# A nanobody against a bacterial Uma2 family endonuclease

The starting design is a nanobody that rests its CDR2 and CDR3 loops on a bacterial Uma2 family endonuclease, or possibly one domain of that protein. Nothing here has been measured at the bench: the structures and the outcomes are all computed predictions.

Target: MTQLIRLLDPFVRGHGLGEIFPGPIDILFGEGDYLEPDLVFVSAGDAHLVTDRGVEGPPDLIVEIVSPSTAARDRGLKRDRYRLFGVPEYWVVDPHASSVEVWHFADGADACQAFASEETLQWRPRPDGPALAIDVAELVGGR

Starting nanobody: QVQLQESGGGLVQPGGSLRLSCAASGTIVSESAMGWYRQAPGKERELVASISPDGYIYYAESVEGRFTISRDNVKNTLYLQMNSLKPEDTAMYYCRDKITSSWGQGTQVTVSS

A model of the two together, with the target as the first chain:
Amino acid sequence: MTQLIRLLDPFVRGHGLGEIFPGPIDILFGEGDYLEPDLVFVSAGDAHLVTDRGVEGPPDLIVEIVSPSTAARDRGLKRDRYRLFGVPEYWVVDPHASSVEVWHFADGADACQAFASEETLQWRPRPDGPALAIDVAELVGGR
Amino acid sequence: QVQLQESGGGLVQPGGSLRLSCAASGTIVSESAMGWYRQAPGKERELVASISPDGYIYYAESVEGRFTISRDNVKNTLYLQMNSLKPEDTAMYYCRDKITSSWGQGTQVTVSS
């Protein structure tokens, strides 16, 4: 969690791209349904979604940090819930496996790019905007 | 390639109504997070209404109760029914597919004083 914020927050602030929200934060689906992801990014253009009750619509990025006991659910049921809610980008950060899986739902419901610890993840919150190069080892390692 | 084409804008009196349409190709409206945004001169573009793939609907507070977002899955078209229009609703209205980050060209709505 701390490494996620340290890597992402300066980039989004420095470029005026939006805001990072670490958990606990509620993503509200309506009719009392909600999920609490580990980290959320909301673009500046969708800042209206953030209220005193939580995030009342699909954020631009959701990140789940998984453990062995939660990994299947975060890759399955939660992923499907976020996709159906309209979230365009979803990350599963697995510190145990030293990997990050990235889902860009524009590429299809099952489209996933997996990154090992020795690889670099490129994050581009706006298609026509700047990208952040993230050392996956820093993201998953903690040292 | 995603293409979004808005229509239905125009000049209307205060209290009047308009129905905006957004015909889509290269994307499936019912499977995406679709929204209407507006931008008045000199102001930032703001979200007006959105509908998620599972049917969750959001309205900006300024339009709630007056505007209704909907979609027609057969025609692959997004709609915005705009009732009780006010001068402050005057803006260029844009259709957006949030999943693909695609925008239409916009349609002008002008509410006469």
């Amino acid at each position: 969690m701390t490494q996620l914020i340290r890597l992402l927050d300066p980039f989004v602030r420095g470029h005026g791209l939006g805001e990072i929200f670490p958990g606990p934060i509620d993503i509200l689906f309506g009719e009392g349904d909600y999920l609490e992801p580990d980290l959320v990014f909301v673009s500046a253009g969708d800042a209206h979604l953030v209220t005193d009750r939580g995030v009342e619509g699909p954020p631009d990025l959701i990140v789940e940090i998984v453990s062995p006991s939660t990994a299947a659910r975060d890759r399955g049921l939660k992923r499907d819930r976020y996709r159906l809610f309209g979230v365009p980008e979803y990350w599963v950060v697995d510190p145990h496996a030293s990997s990050v899986e990235v889902w860009h739902f524009a590429d299809g419901a099952d489209a996933c790019q997996a990154f090992a610890s020795e690889e670099t993840l490129q994050w581009r919150p706006r298609p026509d905007g700047p990208a952040l190069a993230i050392d996956v080892a820093e993201l998953v390692g903690g040292r | 390639q995603v293409q979004l084409q808005e229509s239905g804008g125009g000049l209307v009196q205060p209290g009047g109504s308009l129905r905006l349409s957004c015909a889509a190709s290269g994307t499936i409206v019912s499977e995406s997070a679709m929204g209407w945004y507006r931008q008045a001169p000199g102001k930032e573009r703001e979200l007006v209404a959105s509908i998620s793939p599972d049917g969750y609907i959001y309205y900006a507070e300024s339009v709630e109760g007056r505007f209704t977002i909907s979609r027609d899955n057969v025609k692959n078209t997004l709609y915005l029914q705009m009732n009780s229009l006010k001068p402050e609703d005057t803006a260029m209205y844009y259709c957006r597919d949030k999943i693909t980050s695609s925008w239409g060209q916009g349609t002008q709505v002008t509410v006469s004083s």

Residues are numbered sequentially along each chain, without an antibody numbering scheme. The nanobody's CDR2 lies against the target's F29 and the helical residues L84 and F85, while A33 of CDR1 touches G86. CDR3 reaches the target's acidic D46 and D60 and a largely nonpolar patch around P88 and F105. The framework's Y37 hydrogen-bonds to D46.

Each candidate is compared with the parent sequence, the best design up to that point. Mutations always refer to the nanobody.

## CDR2 and the charged contacts of CDR3

What does D54L do in CDR2, where the aspartate rests on the target's L84 and makes a backbone-to-backbone hydrogen bond with it? The mutation is predicted to improve binding and enters the parent sequence. Leucine keeps the contact with L84, although the hydrogen bond goes. Removing a charge from beside a nonpolar side chain may be what helps.

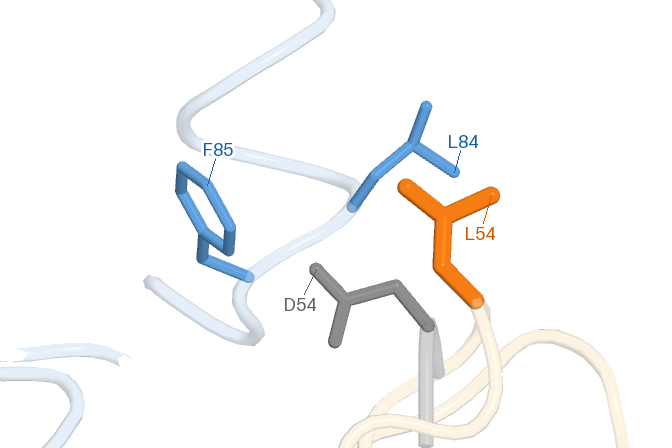
D54L beside the target's L84 and F85, with the old side chain in gray, the new one in orange and target residues in blue. Only one of the repeated predictions is pictured each time, with dashes for its possible hydrogen bonds; the text follows the consensus of the predictions, so the two can differ.

How does K98I fare in CDR3, where the lysine forms salt bridges with the target's D46 and D60 and hydrogen-bonds to the backbone of P58? The predicted effect is strongly negative, and the nanobody can no longer be placed with confidence. Isoleucine has neither charge nor a side-chain hydrogen-bond donor, so it probably leaves the aspartates without a key partner.

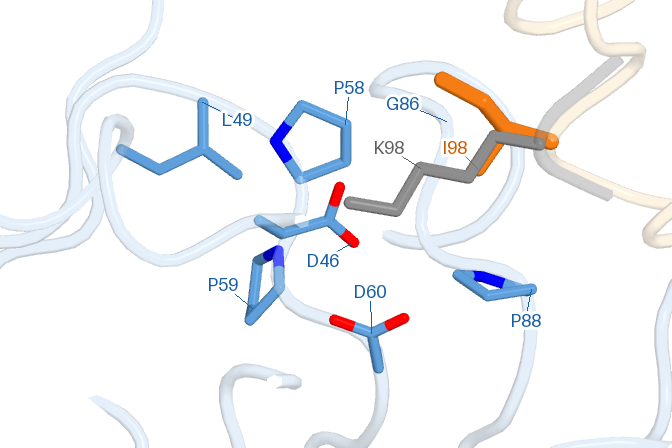
K98I among the target's D46, P58, D60 and P88.

What about S52N/L54S/Y58M, all in CDR2? S52 touches the target's F85, L54 touches L84, and Y58 only grazes E56. This candidate comes out ahead in the prediction and becomes the parent sequence. N52 adds a hydrogen bond to the backbone of F85, S54 restores the backbone bond with L84, and M58 settles against G57. Any of these could contribute to the gain.

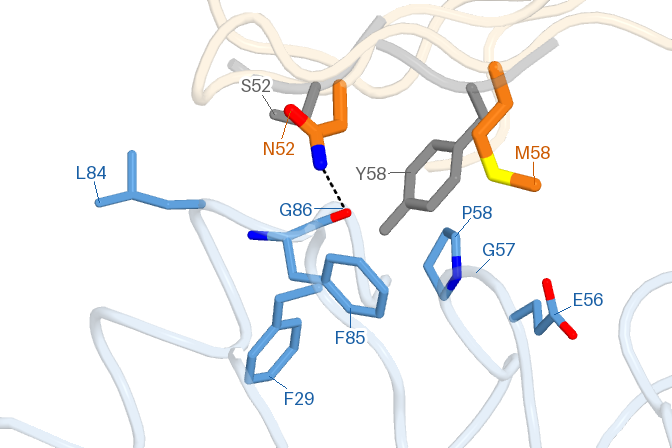
Y58M and S52N near the target's E56, G57 and F85.

Where does Y56R/K98G/I99L lead? Y56 in CDR2 now lies against the target's F29 and G30, K98 pairs with the aspartates, and I99 in CDR3 covers G86, P88, F105 and A106. The modelled interaction gets much weaker, with no reliable binding arrangement. Losing the lysine could be enough, given K98I, so little is learned about the other mutations.

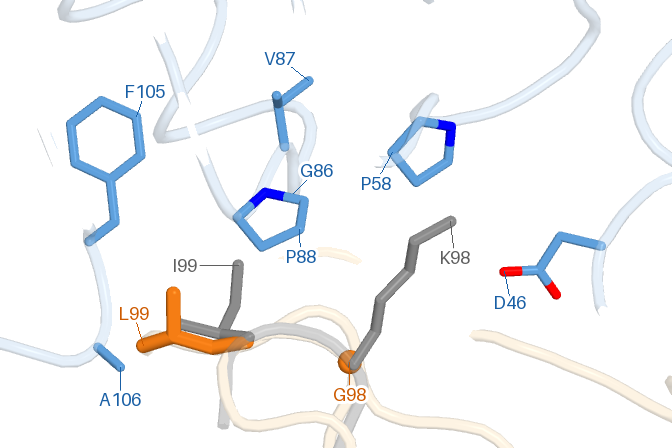
I99L and K98G laid onto the earlier design's pose, near the target's D46, P88 and F105.

And Y56E/R96L/S101G? Besides the ring that meets F29 and G30, this changes two CDR3 residues: R96, salt-bridged to the target's D46, and S101, which touches P127. The candidate badly underperforms in silico, and its position on the target is uncertain. Losing the salt bridge and putting a charge beside F29 are both plausible causes, and glycine may also loosen the loop.

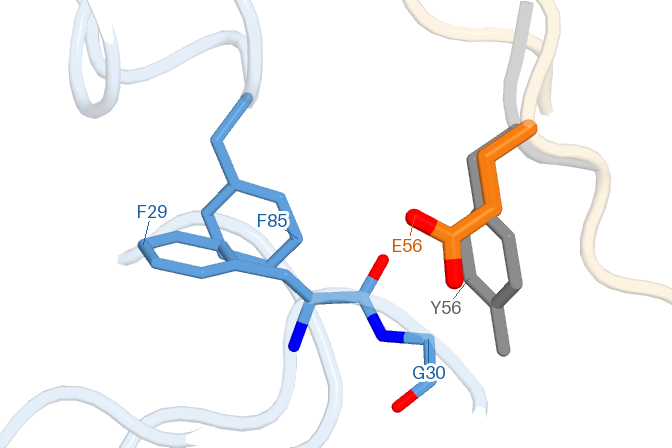
Y56E laid onto the earlier design's pose, beside the target's F29, G30 and F85.

## CDR2 and the patch around P88

What happens with N52A/I99F? N52 hydrogen-bonds to the backbone of the target's F85, and I99 sits on G86, P88, F105 and A106. The predicted effect is positive, and both mutations are carried forward. A52 still touches F85 without the hydrogen bond, while F99 keeps the isoleucine's partners and also reaches R83 and V87. Nearby, S54 gains a further hydrogen bond to the L84 backbone, and K98 loses some contact with P58. The ring probably fills the patch more completely, though the alanine may share the credit.

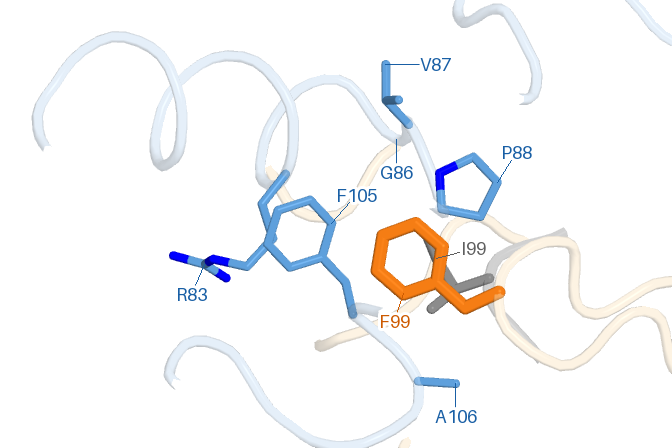
I99F against the target's R83, G86, V87, P88, F105 and A106.

How does S54V/M58F/F99I compare? S54 is hydrogen-bonded to the target's L84, M58 lies on G57, and F99 spans the patch from R83 to A106. This combination is predicted to impair binding. V54 keeps only the backbone-to-backbone bond and its packing with L84, F58 turns to H48 and L49, and I99 falls short of R83 and V87. The cost could come from any of these changes.

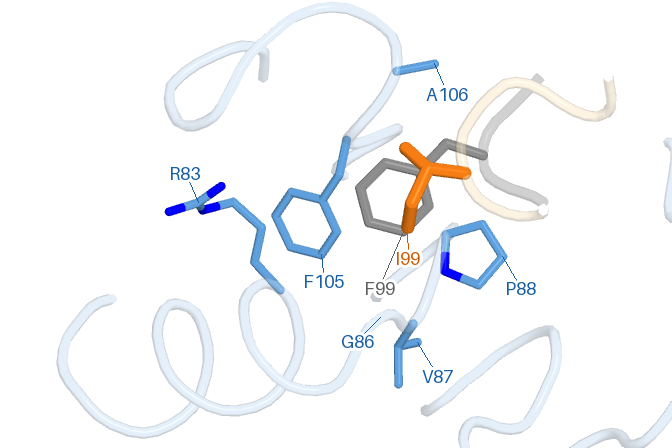
F99I by the target's R83, V87, P88 and F105.

What of M58F/F99I, which keeps the serine and replaces only the residues on G57 and the P88 patch? It too comes out behind in the prediction. F58 meets the target's H48, L49 and E56, while I99 loses R83, V87 and F105. Even the unchanged S54 loosens its hold on L84, which suggests that these mutations shift how the nanobody sits.

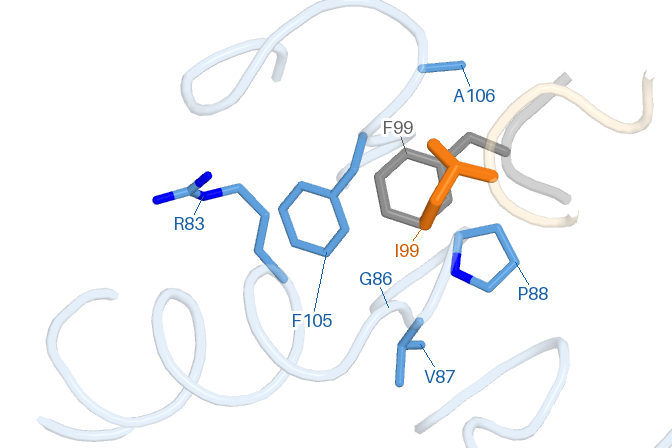
F99I with the target's G86, P88, F105 and A106.

What comes of S54R/R96K/S101N, at the contacts with the target's L84, D46 and P127 respectively? The modelled interaction becomes far weaker, and no trustworthy placement emerges. Lysine keeps the charge at 96 but may not match arginine's reach and hydrogen-bond geometry. Equally, the long R54 may crowd its site, or N101 may suit P127 poorly.

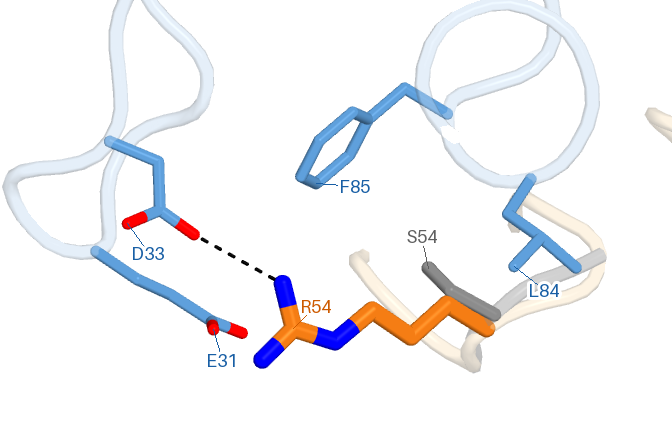
S54R near the target's E31, D33, L84 and F85.

What does M58F do alone, replacing the methionine that lies on the target's G57? It underperforms the parent sequence in silico. The ring touches E56, G57, P58 and F85, a broader footprint than before, so the contacts do not explain the result. A flexible side chain may simply fit this loop more comfortably than a rigid ring.

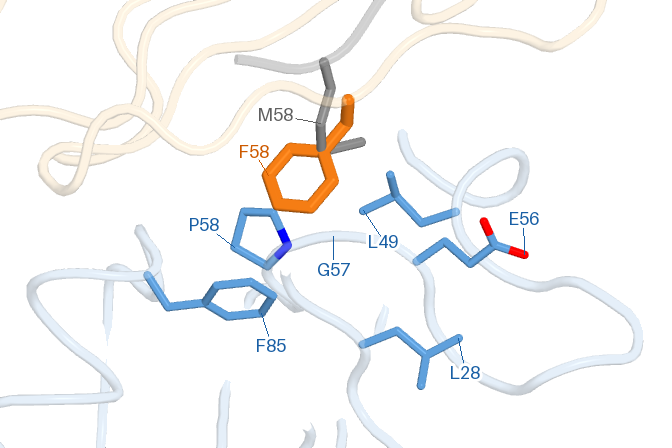
M58F among the target's E56, G57, P58 and F85.

How about S54V/M58F, changing the contacts with L84 and G57 together? The predicted effect is negative. V54 lacks the serine's additional hydrogen bond to L84, and F58 now only brushes E56. The ring's partners differ from candidate to candidate, hinting that it has no settled seat. Since M58F is unfavorable alone, the valine's share is unclear.

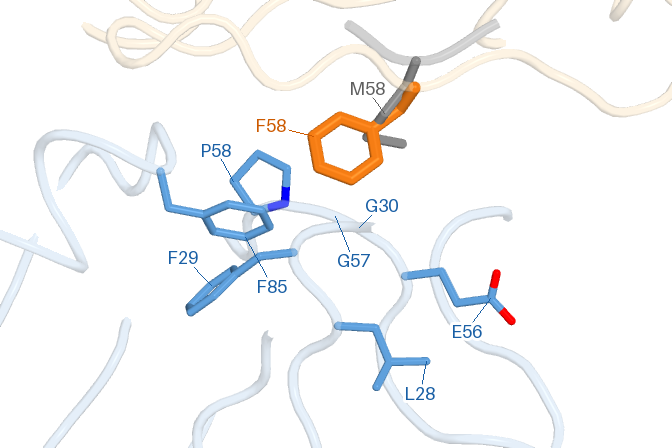
M58F near the target's F29, E56, G57 and F85.

## The tip of CDR3 and its neighbors

What follows from F99Y, which adds a hydroxyl to the ring lying on the target's R83, G86, V87, P88, F105 and A106? It is predicted to impair binding severely. Tyrosine keeps most of those contacts but trades packing against R83 for a hydrogen bond to its backbone. The contacts alone do not account for so large a drop. Perhaps the new bond fails to repay the cost of fitting a polar group into a snug, nonpolar site.

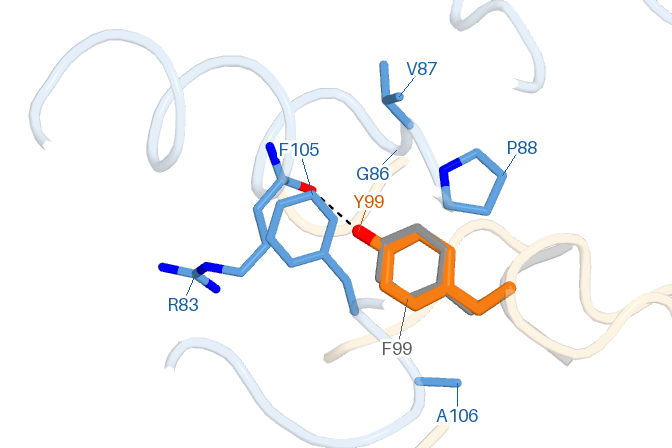
F99Y against the target's R83, V87, P88 and F105.

How does F99R/T100Y turn out, changing that same ring and the adjacent threonine, which scarcely reaches the target's A106? The candidate comes out far behind in the prediction. R99 retains only F105 and A106, while Y100 rests on A106 and hydrogen-bonds to its backbone. In CDR2, S54 loses a hydrogen bond and M58 leaves G57. A charged chain probably covers the patch poorly, and the new bond at its edge does not appear to compensate.

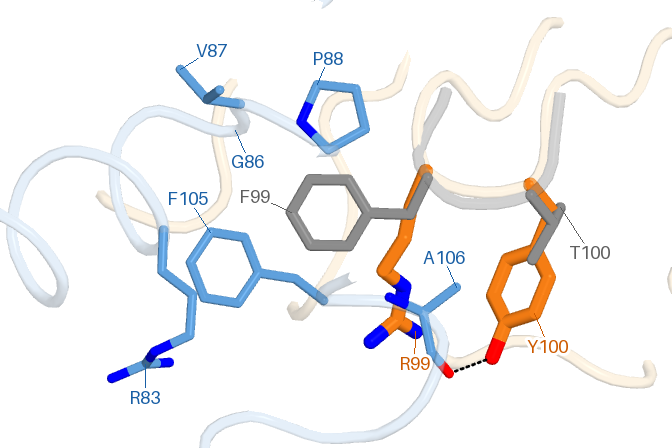
F99R and T100Y near the target's P88, F105 and A106.

What about A52Q/F99W/T100W, enlarging the residues that touch the target's F85, fill the P88 patch and graze A106? The predicted effect is strongly negative. Q52 adds contact with P58, W100 lies on A106, and W99 keeps all the phenylalanine's partners while hydrogen-bonding to the backbones of G86 and V87. These contacts offer no explanation, although the combined bulk may strain the fit.

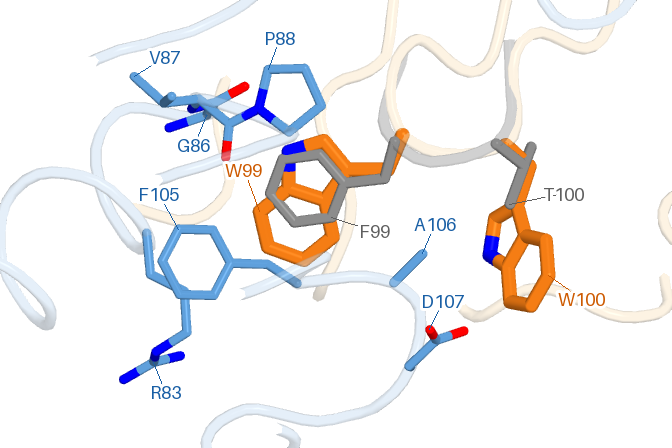
F99W and T100W by the target's G86, V87, F105 and A106.

Where does S54V/F99I stand, altering the contacts with L84 and the P88 patch while keeping M58? The modelled interaction gets weaker. V54 again lacks the additional hydrogen bond, and I99 gives up R83, V87 and F105. Every return to isoleucine so far has underperformed, which fits a preference for phenylalanine, although another mutation has always come with it.

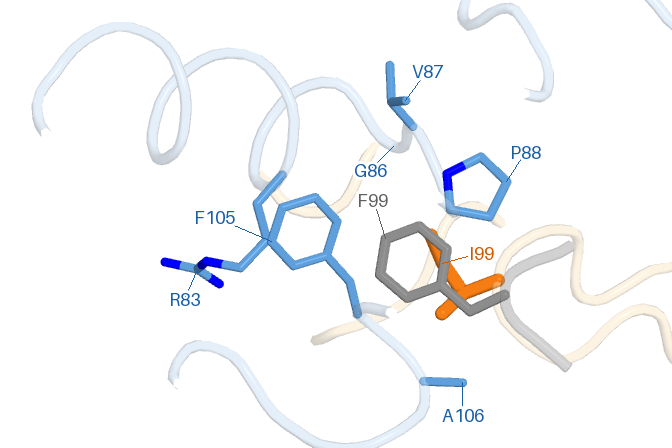
F99I beside the target's R83, V87, P88 and F105.

## Contacts with the L84 helix and the surrounding loops

What is the effect of A52I/K98M, at the alanine on the target's F85 and the lysine bridging D46 and D60? Predicted binding is greatly impaired, and the nanobody finds no dependable position. Methionine resembles lysine in shape but has no charge. Together with K98I, this suggests that the charged tip matters, though the branched I52 could also interfere.

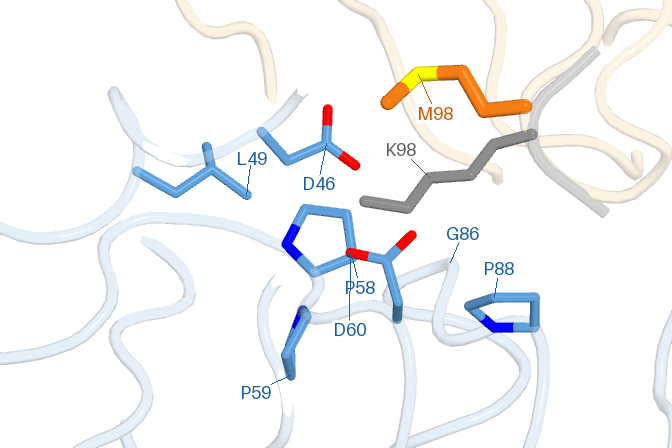
K98M among the target's D46, P58, D60 and P88.

How does P53T/F99Y/S101I fare? P53 in CDR2 touches the target's L84, F99 fills its patch, and S101 meets P127. The candidate underperforms by a wide margin in silico, leaving the binding arrangement uncertain. F99Y is already very costly alone, and replacing the proline may also make CDR2 less rigid.

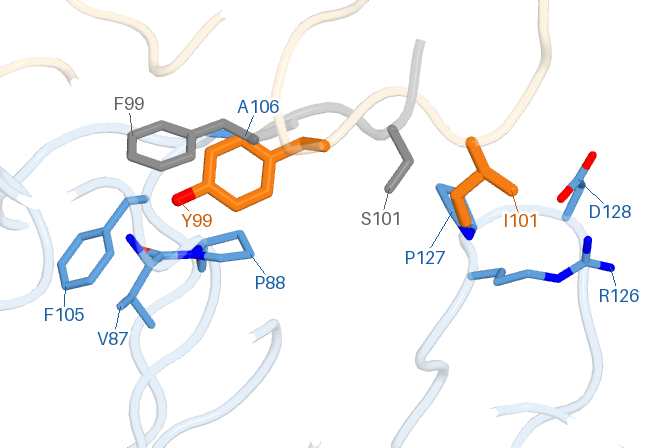
F99Y and S101I laid onto the earlier design's pose, near the target's P88, F105 and P127.

And P53Y/Y56F/F99Y, changing the proline on L84, the tyrosine on F29 and G30, and the ring on the P88 patch? This one falls far behind in the prediction and cannot be placed reliably. F99Y is again a likely contributor, so the effects of a bulky residue at 53 and a missing hydroxyl at 56 remain unresolved.

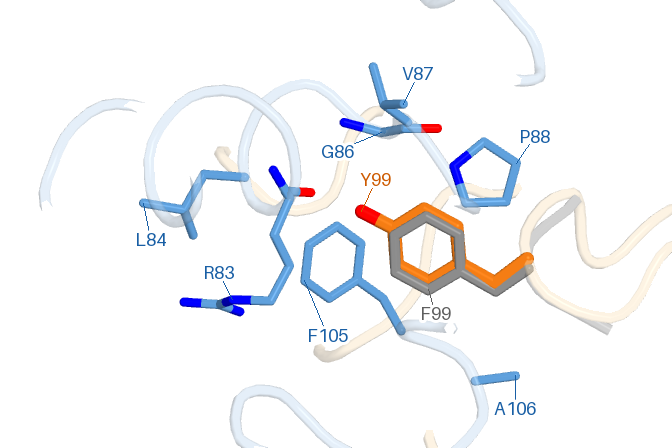
F99Y laid onto the earlier design's pose, by the target's R83, V87, P88 and F105.

## What the target asks of a binder

The best design overall is the one reached with N52A/I99F. It differs from the start by S52A/D54S/Y58M/I99F, is predicted to bind far better, and has a confidently modelled interface.

Final nanobody: QVQLQESGGGLVQPGGSLRLSCAASGTIVSESAMGWYRQAPGKERELVASIAPSGYIMYAESVEGRFTISRDNVKNTLYLQMNSLKPEDTAMYYCRDKFTSSWGQGTQVTVSS

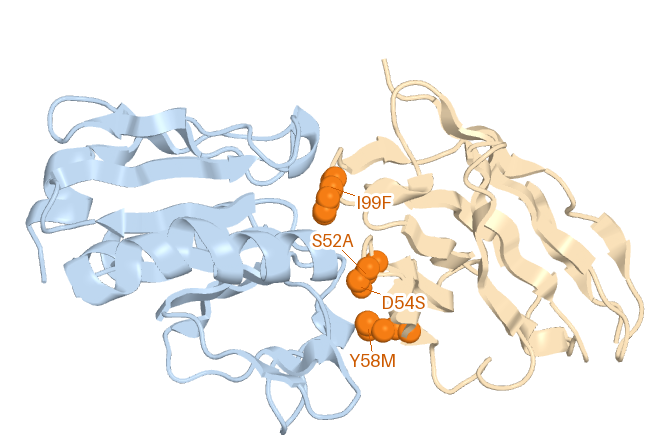
The final complex, with the target in pale blue, the nanobody in pale orange and the side chains that differ from the start as orange spheres.

The predictions favor a positive charge facing the target's acidic residues. The nanobody's K98 bridges D46 and D60, and every uncharged replacement tried there comes with the loss of a reliable placement. R96 and Y37 also engage D46. The arginine looks worth keeping, though it is only ever changed alongside other residues, as are P53, Y56 and S101.

At 99, the predictions favor phenylalanine, a nonpolar ring that spans the target's patch from R83 and V87 to P88, F105 and A106. Tyrosine is very costly by itself. Candidates with tryptophan or arginine, each paired with a large ring at 100, also do very poorly, and isoleucine covers less of the patch.

In CDR2, the favored combination has small, uncharged residues at 52 and 54 against the target's F85 and L84, with P53 between them, Y56 on F29 and a flexible methionine at 58 on G57. The changes to avoid most clearly are removing the charge at 98, adding a hydroxyl at 99 and putting phenylalanine at 58. Extra contacts or hydrogen bonds do not by themselves improve predicted binding to this surface.